# Minibinder edits against glucosamine-6-phosphate isomerase

The target is glucosamine-6-phosphate isomerase.

Target sequence: MRLIILDDVSNVAEWSARYVLKKITDFKPGPDNYFVLGLPTGGTPLGMYKKLIEYHQQGKISFKYVKTFNMDEYVALPRDHPESYHYYMWHNFFSHIDIQPENVHILDGNAPDLHAECVQYEKDIKEAGGIHLFVGGIGPDGHIAFNEPGSSLASRTRLKTLAQETLEANARFFDNDIKKVPKEALTVGVGTVMDAQEVRICYGFVDSYK

Starting binder sequence: MTTMDKFVEELKKLGFKEVDDKEHSDGFPPSKLRTFSIPESYSEEEKTNKLLKKIAKIAKRLYKNESVFVDIAIDN

In silico complex, binder last:
Amino acid sequence: MRLIILDDVSNVAEWSARYVLKKITDFKPGPDNYFVLGLPTGGTPLGMYKKLIEYHQQGKISFKYVKTFNMDEYVALPRDHPESYHYYMWHNFFSHIDIQPENVHILDGNAPDLHAECVQYEKDIKEAGGIHLFVGGIGPDGHIAFNEPGSSLASRTRLKTLAQETLEANARFFDNDIKKVPKEALTVGVGTVMDAQEVRICYGFVDSYK
Amino acid sequence: MTTMDKFVEELKKLGFKEVDDKEHSDGFPPSKLRTFSIPESYSEEEKTNKLLKKIAKIAKRLYKNESVFVDIAIDN
Repeated sequence: MRLIILDDVSNVAEWSARYVLKKITDFKPGPDNYFVLGLPTGGTPLGMYKKLIEYHQQGKISFKYVKTFNMDEYVALPRDHPESYHYYMWHNFFSHIDIQPENVHILDGNAPDLHAECVQYEKDIKEAGGIHLFVGGIGPDGHIAFNEPGSSLASRTRLKTLAQETLEANARFFDNDIKKVPKEALTVGVGTVMDAQEVRICYGFVDSYK
Repeated sequence: MTTMDKFVEELKKLGFKEVDDKEHSDGFPPSKLRTFSIPESYSEEEKTNKLLKKIAKIAKRLYKNESVFVDIAIDN
């Protein structure tokens, strides 16, 4: 287990993108051997996604034989809503690379049975062969996705009621109206993330969005 | 001594050992990127929750209104 300290967000973006590039290219994905990549949302990973798109445009990487799993999604938010993580991932990353749509996995917050969706998500990860690299983002107080501090290392993908602090922090994306913020999310557990062969967790302290 | 150097010294007091990660540090001088091995004495729970809280407290004290980023690599 290693700790890496980086002095600013542009170095995080470049370093993390080069790390992902090297892991995928060294793995040599193909039709019989997919690379399985766990991916974050939020402000911090945008720079990484921009760099990965640049590497793809330069011919340095292909995502054709990559499967992806995201960490979370809001309950009862339309997929085409600009603040959905489905929209975020397609708008900022997947539409700019050669990943096949059937290999993209994002929790369905509009599923008729949310518990069954969570169970199926865990099953899909297992059937993909498990995650090779999970690139995780966490907030300034040590959360992993929507997992609160002190969440169990055995926790799995589940429906979670969002804490008041989270609703307040997200209100700026919903017209500064906390009543419009989705109150529930589907999220992978700490155990789900830590089952990956390799985990990269990035923390921004003080102001991680500058 | 820079703020980065002070942060590095605090991590060494916690038992972190600075290492050279040549495969992933190329183009990043020590002023921009520093790499450490984490003490074997830390449990996985400590590595996930308690360790992150300790690092965050030190970073907040040293960096105040500036940003610093910590990436934790876990090989399973």

Every structure and effect described here is a computed prediction, not a measurement.

Trial 1. The edit p.Phe69Tyr leaves predicted binding about the same. In the binder's second strand, either ring lies against target Asp8, Val9, Val12, Cys202 and Gly204, while the backbone hydrogen-bonds to target Leu6. The added hydroxyl finds no new partner, and the starting design remains the running best.

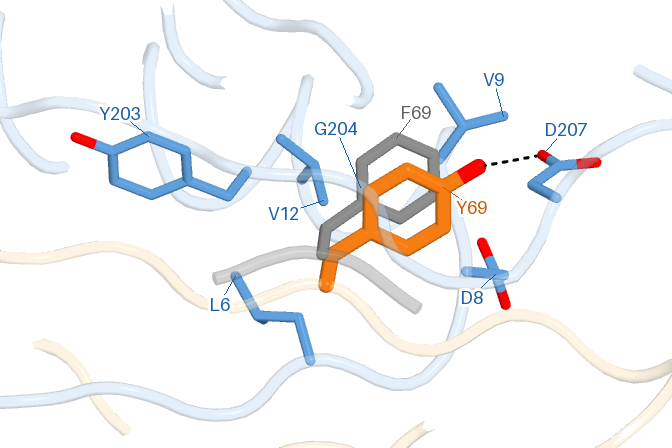
Binder edit p.Phe69Tyr, with the old side chain in gray, the new one in orange, and target residues including Asp8, Val9 and Val12 in blue. Dashes in these pictures mark polar contacts in a single prediction; some don't hold up in repeat predictions, and the text doesn't count them.

Trial 2. Together, p.Glu23Asp and p.Ile74Val are predicted to be harmless, with no gain. The shorter Asp23 loses the binder loop's contact with target Lys22. In the second strand, Val74 keeps target Met1 and Met194 as neighbours and also rests against Val199, its backbone partner. Contacts come and go elsewhere, and neither edit is kept.

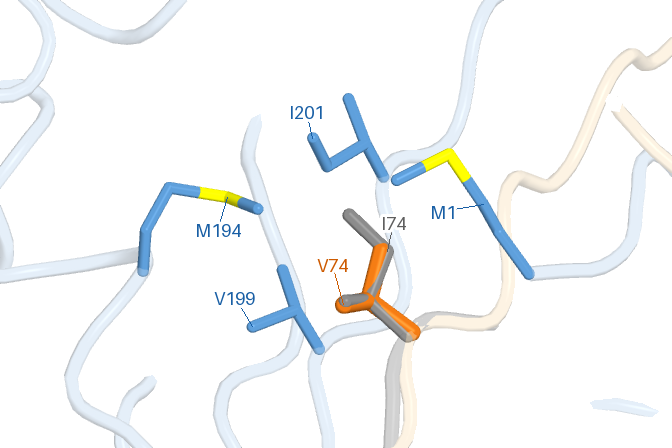
Binder edit p.Ile74Val with target Met1, Met194, Val199 and Ile201.

Trial 3. On its own, p.Ile74Val roughly matches the running best in silico. Valine preserves isoleucine's contacts with target Met1 and Met194 and the backbone hydrogen bond to target Val199. The extra carbon of isoleucine thus seems dispensable, but removing it brings no benefit, so Ile74 stays.

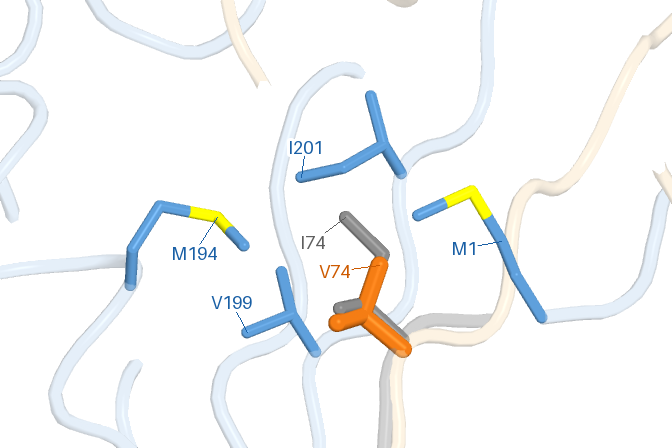
Target Met1, Met194, Val199 and Ile201 around binder edit p.Ile74Val.

Trial 4. With p.Asp71Ile, predicted binding is much stronger. Asp71, in the binder's second strand, touches target Trp15 and forms a salt bridge with target Arg200. Isoleucine gives up that bridge, keeps the backbone bond to target Ile4, and nestles among target Ile4, Leu6, Trp15, Arg200 and Cys202. This site is largely nonpolar, so covering it with a hydrophobic side chain probably pays better than placing a charge there, partly stripped of water. Elsewhere, binder Glu23 trades target Lys22 for Tyr19 and Lys23. The variant becomes the running best.

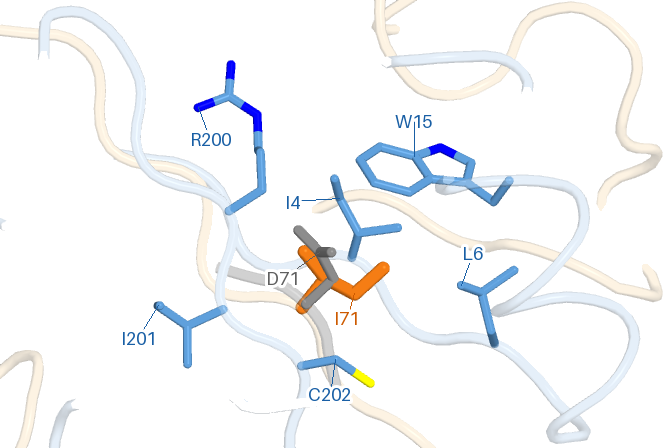
Binder edit p.Asp71Ile with target Ile4, Leu6, Trp15, Arg200 and Cys202.

Trial 5. The edit p.Lys47His makes little difference to predicted binding. Lys47, in the binder's second helix, leans on target Met1, whereas histidine has no lasting contact with the target. The lysine contact appears to count for little, though small gains elsewhere may offset its loss. The edit is dropped.

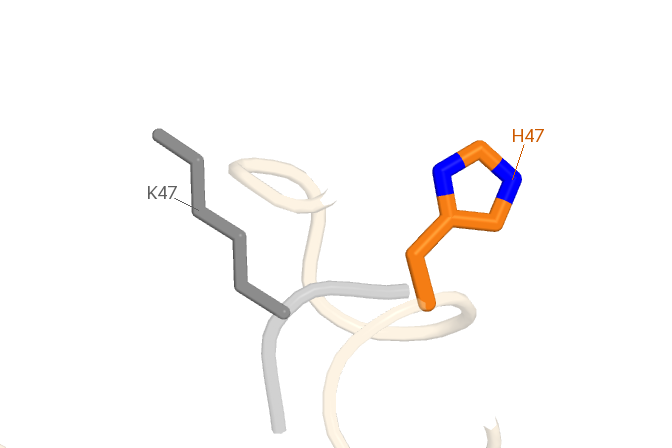
Binder edit p.Lys47His, with the old binder overlaid on the new pose and no target residue near enough to draw.

Trial 6. The pair p.Ser67Tyr and p.Asp75Tyr underperforms the running best in silico. Binder loop position 67 only grazes the target with either side chain. In the second strand, Asp75 forms a salt bridge with target Arg200 while sitting near the like-charged Glu198; Tyr75 exchanges both for contact with target Met1. Binder Glu23 also loses its links to target Tyr19 and Lys23. The lost polar interactions may explain the decline, but neither edit can be blamed separately, and both are discarded.

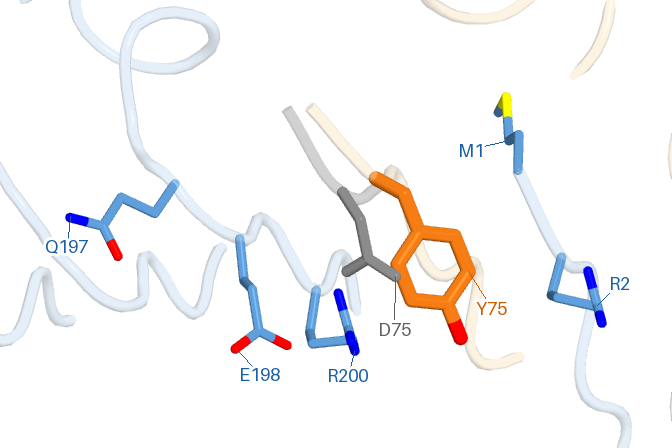
Binder edit p.Asp75Tyr with target Met1, Arg2, Gln197, Glu198 and Arg200.

Trial 7. Combining p.Asp26Gln and p.Glu45Pro is predicted to be helpful. In a binder loop, Asp26 only brushes target Arg18, while the longer, neutral glutamine lies along target Trp15, Arg18 and Tyr19 and makes a hydrogen bond to Arg18 through the backbone. Nearby, binder His24 gives up its packing against Trp15 and Tyr19. Position 45, in the second helix, has no stable target contact just before or after the change. Glutamine offers the more visible explanation, but its share cannot be separated from proline's. Both edits enter the running best.

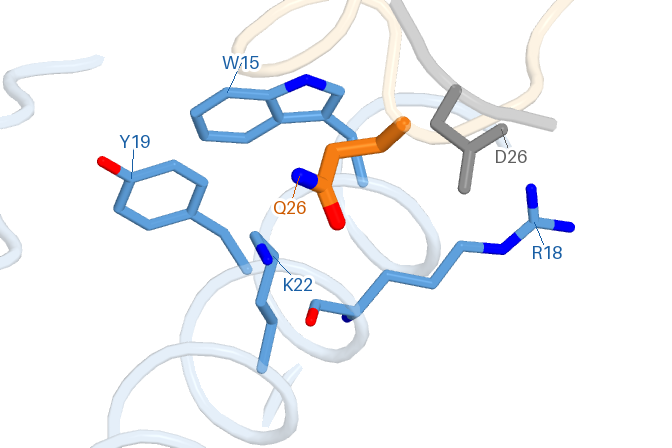
Binder edit p.Asp26Gln with target Trp15, Arg18, Tyr19 and Lys22.

Trial 8. Predicted binding holds level with p.Phe69Tyr and p.Val70Ile together. Tyr69 retains the ring's contacts apart from target Cys202. Next to it in the second strand, Ile70 meets target Leu3, Tyr203 and Phe205 just as valine does. Backbone pairing survives at both positions, and neither edit is adopted.

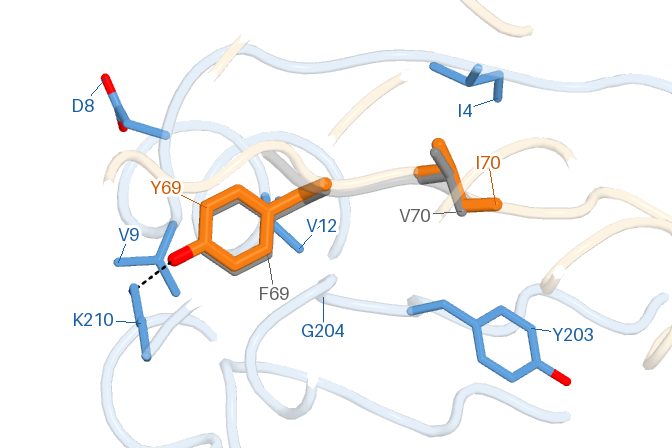
Binder edits p.Phe69Tyr and p.Val70Ile with target Ile4, Asp8, Val9, Val12, Tyr203 and Gly204.

Trial 9. Tried alone on the present running best, p.Phe69Tyr is again predicted to be harmless. Tyrosine reproduces all of phenylalanine's contacts, including target Cys202. The shared aromatic ring probably does the work, with the hydroxyl merely tolerated. Phe69 stays.

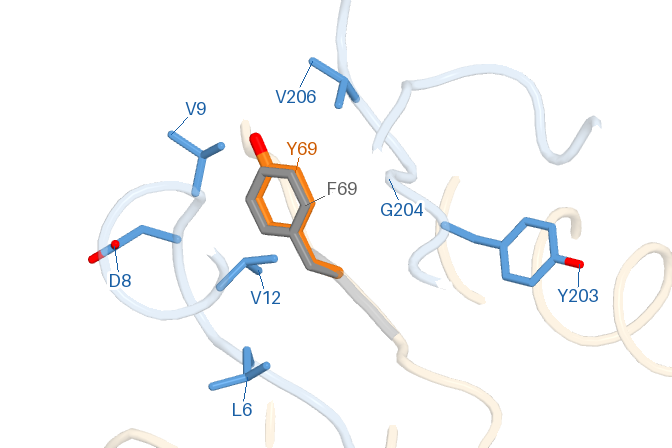
Binder edit p.Phe69Tyr with target Leu6, Asp8, Val9, Val12 and Gly204.

Trial 10. The single edit p.Val70Ile performs on a par with the running best in silico. Both branched side chains sit against target Leu3, Tyr203 and Phe205, and the backbone bond to Tyr203 persists. There seems to be room for another carbon but no reward for it, so Val70 is retained.

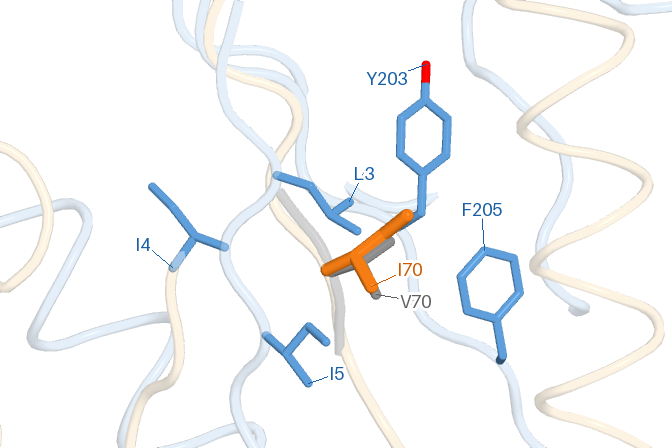
Binder edit p.Val70Ile with target Leu3, Tyr203 and Phe205.

Trial 11. With p.Leu11Tyr and p.Ser43Ala, predicted binding is weaker. In the binder's first helix, Leu11 touches target Ile5, and tyrosine reaches target Leu3 as well. Loop position 43 skims target Met1 either way. Meanwhile, binder Leu33 loses target Trp15 and binder Phe69 loses target Cys202. The bulkier tyrosine may disturb nearby packing, but the effects of the two edits cannot be told apart. Neither is kept.

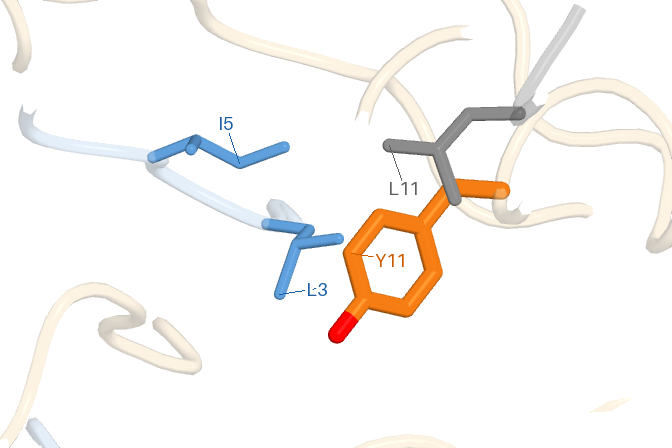
Binder edit p.Leu11Tyr with target Leu3 and Ile5.

Trial 12. The edit p.Val70Glu is predicted to be harmful. Valine's contacts with target Leu3, Tyr203 and Phe205 disappear, and the backbone switches partners from target Tyr203 to Ile4. Glutamate instead lies against target Val12, Trp15 and Cys202, hydrogen-bonds to Ser16 and the Cys202 backbone, and forms a salt bridge with Arg200. These surroundings resemble those of binder Ile71, suggesting that the strand slips out of register to keep the charge away from a nonpolar patch. The new polar bonds apparently do not repay that rearrangement, and the edit is rejected.

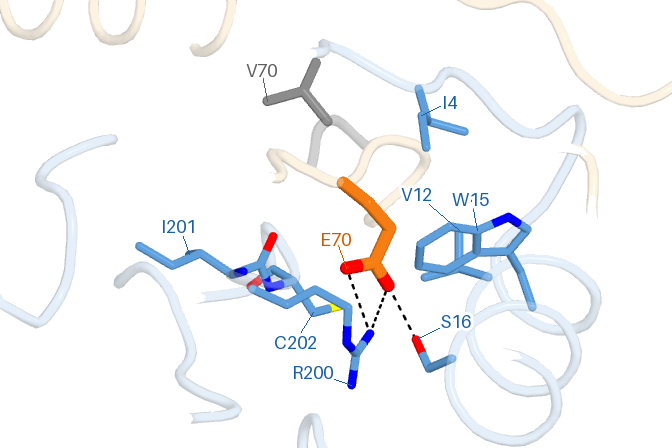
Binder edit p.Val70Glu with target Ile4, Val12, Trp15, Ser16, Arg200 and Cys202.

Trial 13. Predicted binding is much weaker after p.Ile71Arg. Arginine keeps the backbone bond to target Ile4 and most of isoleucine's neighbours, but loses target Leu6 and brings a positive charge close to target Arg200. Repulsion probably adds to the cost of putting a charge in a hydrophobic site. With both aspartate and arginine far behind it, the uncharged Ile71 stays.

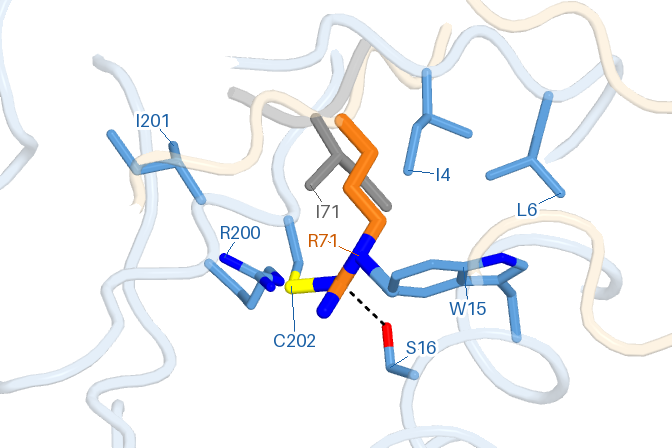
Binder edit p.Ile71Arg with target Ile4, Leu6, Trp15, Arg200 and Cys202.

Trial 14. The edit p.Asn49Ser is neutral in silico. Asn49, in the binder's second helix, makes only glancing contact with target Asn147, and the shorter serine has no consistent partner. Little seems to be at stake in that contact, and the running best is unchanged.

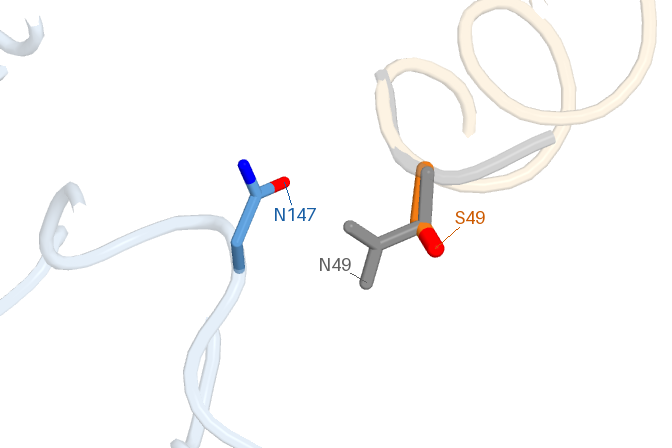
Binder edit p.Asn49Ser with target Asn147.

Trial 15. The variant with p.Phe36Leu outperforms the running best in silico. In the binder's first strand, both residues pair with the backbone of target Leu3 and touch target Ile5, so their own contacts do not explain the gain. Elsewhere, binder Val19 meets target Arg2 and binder Arg34 settles against target Ile5, which binder Leu11 no longer touches. The smaller side chain may let the strand seat better. The edit is carried forward.

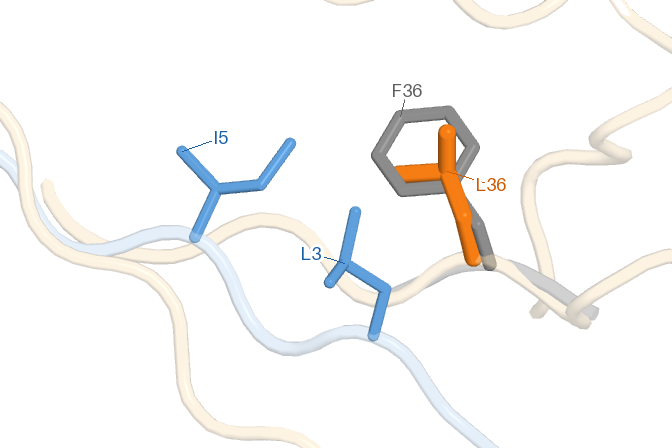
Binder edit p.Phe36Leu with target Leu3 and Ile5.

Trial 16. Predicted binding is essentially unchanged by p.Leu33Ile. This first-strand position keeps target Ile4 and Leu6 but loses Trp15 when the side chain branches closer to the backbone. Gains elsewhere, such as binder Met4 against target Ile5 and Leu6, may compensate. Leu33 is retained.

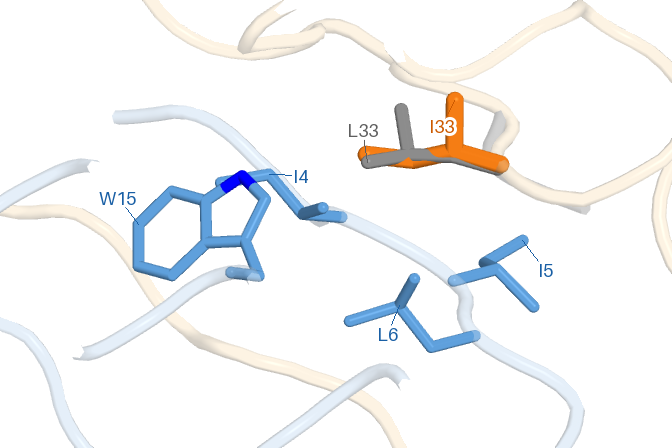
Binder edit p.Leu33Ile with target Ile4, Ile5, Leu6 and Trp15.

Trial 17. The edit p.Phe16Leu is predicted to be harmless but offers no advantage. From a binder loop, either side chain reaches target Leu3, which suggests that this nonpolar contact does not require an aromatic ring. The running best keeps Phe16.

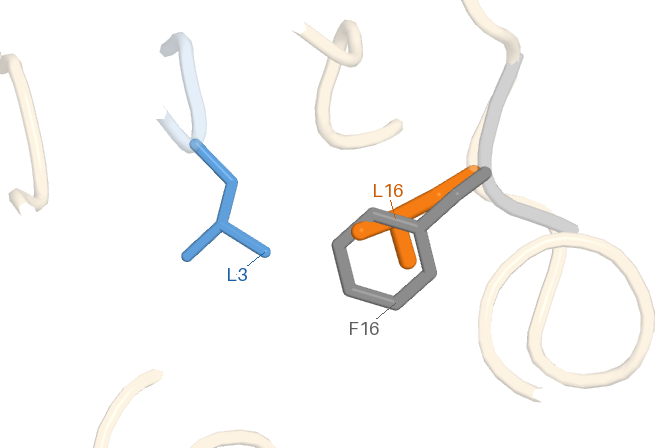
Binder edit p.Phe16Leu with target Leu3.

Trial 18. With p.Val70Asn, the design underperforms in silico. Asparagine holds the backbone bond to target Tyr203 and still touches Leu3, but no longer packs against target Tyr203 or Phe205. A polar amide probably suits these aromatic neighbours less well than valine or isoleucine does, even without glutamate's charge. The edit is not kept.

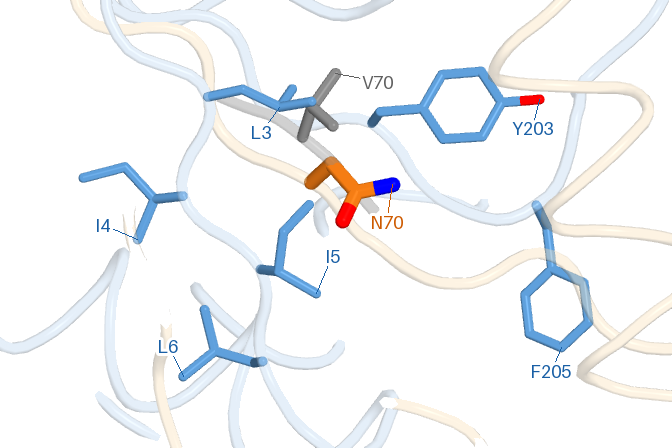
Binder edit p.Val70Asn with target Leu3, Ile5, Tyr203 and Phe205.

The best design overall is the one from trial 15, carrying p.Asp26Gln, p.Phe36Leu, p.Glu45Pro and p.Asp71Ile. Its predicted binding is much stronger than that of the starting design, and its interface is modelled with confidence.

Final binder sequence: MTTMDKFVEELKKLGFKEVDDKEHSQGFPPSKLRTLSIPESYSEPEKTNKLLKKIAKIAKRLYKNESVFVIIAIDN

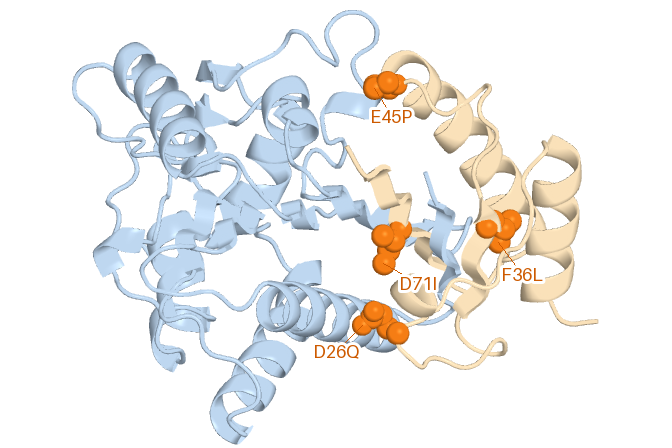
The whole final complex, with the target in pale blue, the binder in pale orange, and side chains that differ from the start as orange spheres.

The predictions favor a binder that pairs its strands with the target's backbone and supports that pairing with nonpolar side chains. Binder residues 34, 36 and 38 hydrogen-bond along the target's N-terminal segment, while residues 68 to 76 run between that segment and target residues 197 to 205. The clearest preference is at binder position 71, for a hydrophobic residue such as isoleucine facing target Ile4, Leu6, Trp15 and Cys202. Binder position 70 suits valine or isoleucine against target Leu3, Tyr203 and Phe205, position 69 accepts phenylalanine or tyrosine, and position 36 does better with leucine than phenylalanine. Conservative hydrophobic swaps are tolerated at binder positions 16, 33 and 74. Binder Gln26, beside target Trp15, Arg18 and Tyr19, is favored in combination with Pro45.

The predictions argue against charge at binder position 71 and polar residues at position 70, even where a salt bridge with target Arg200 can form. Tyrosine at binder positions 11, 67 and 75 also calls for caution, though that evidence comes only from paired edits.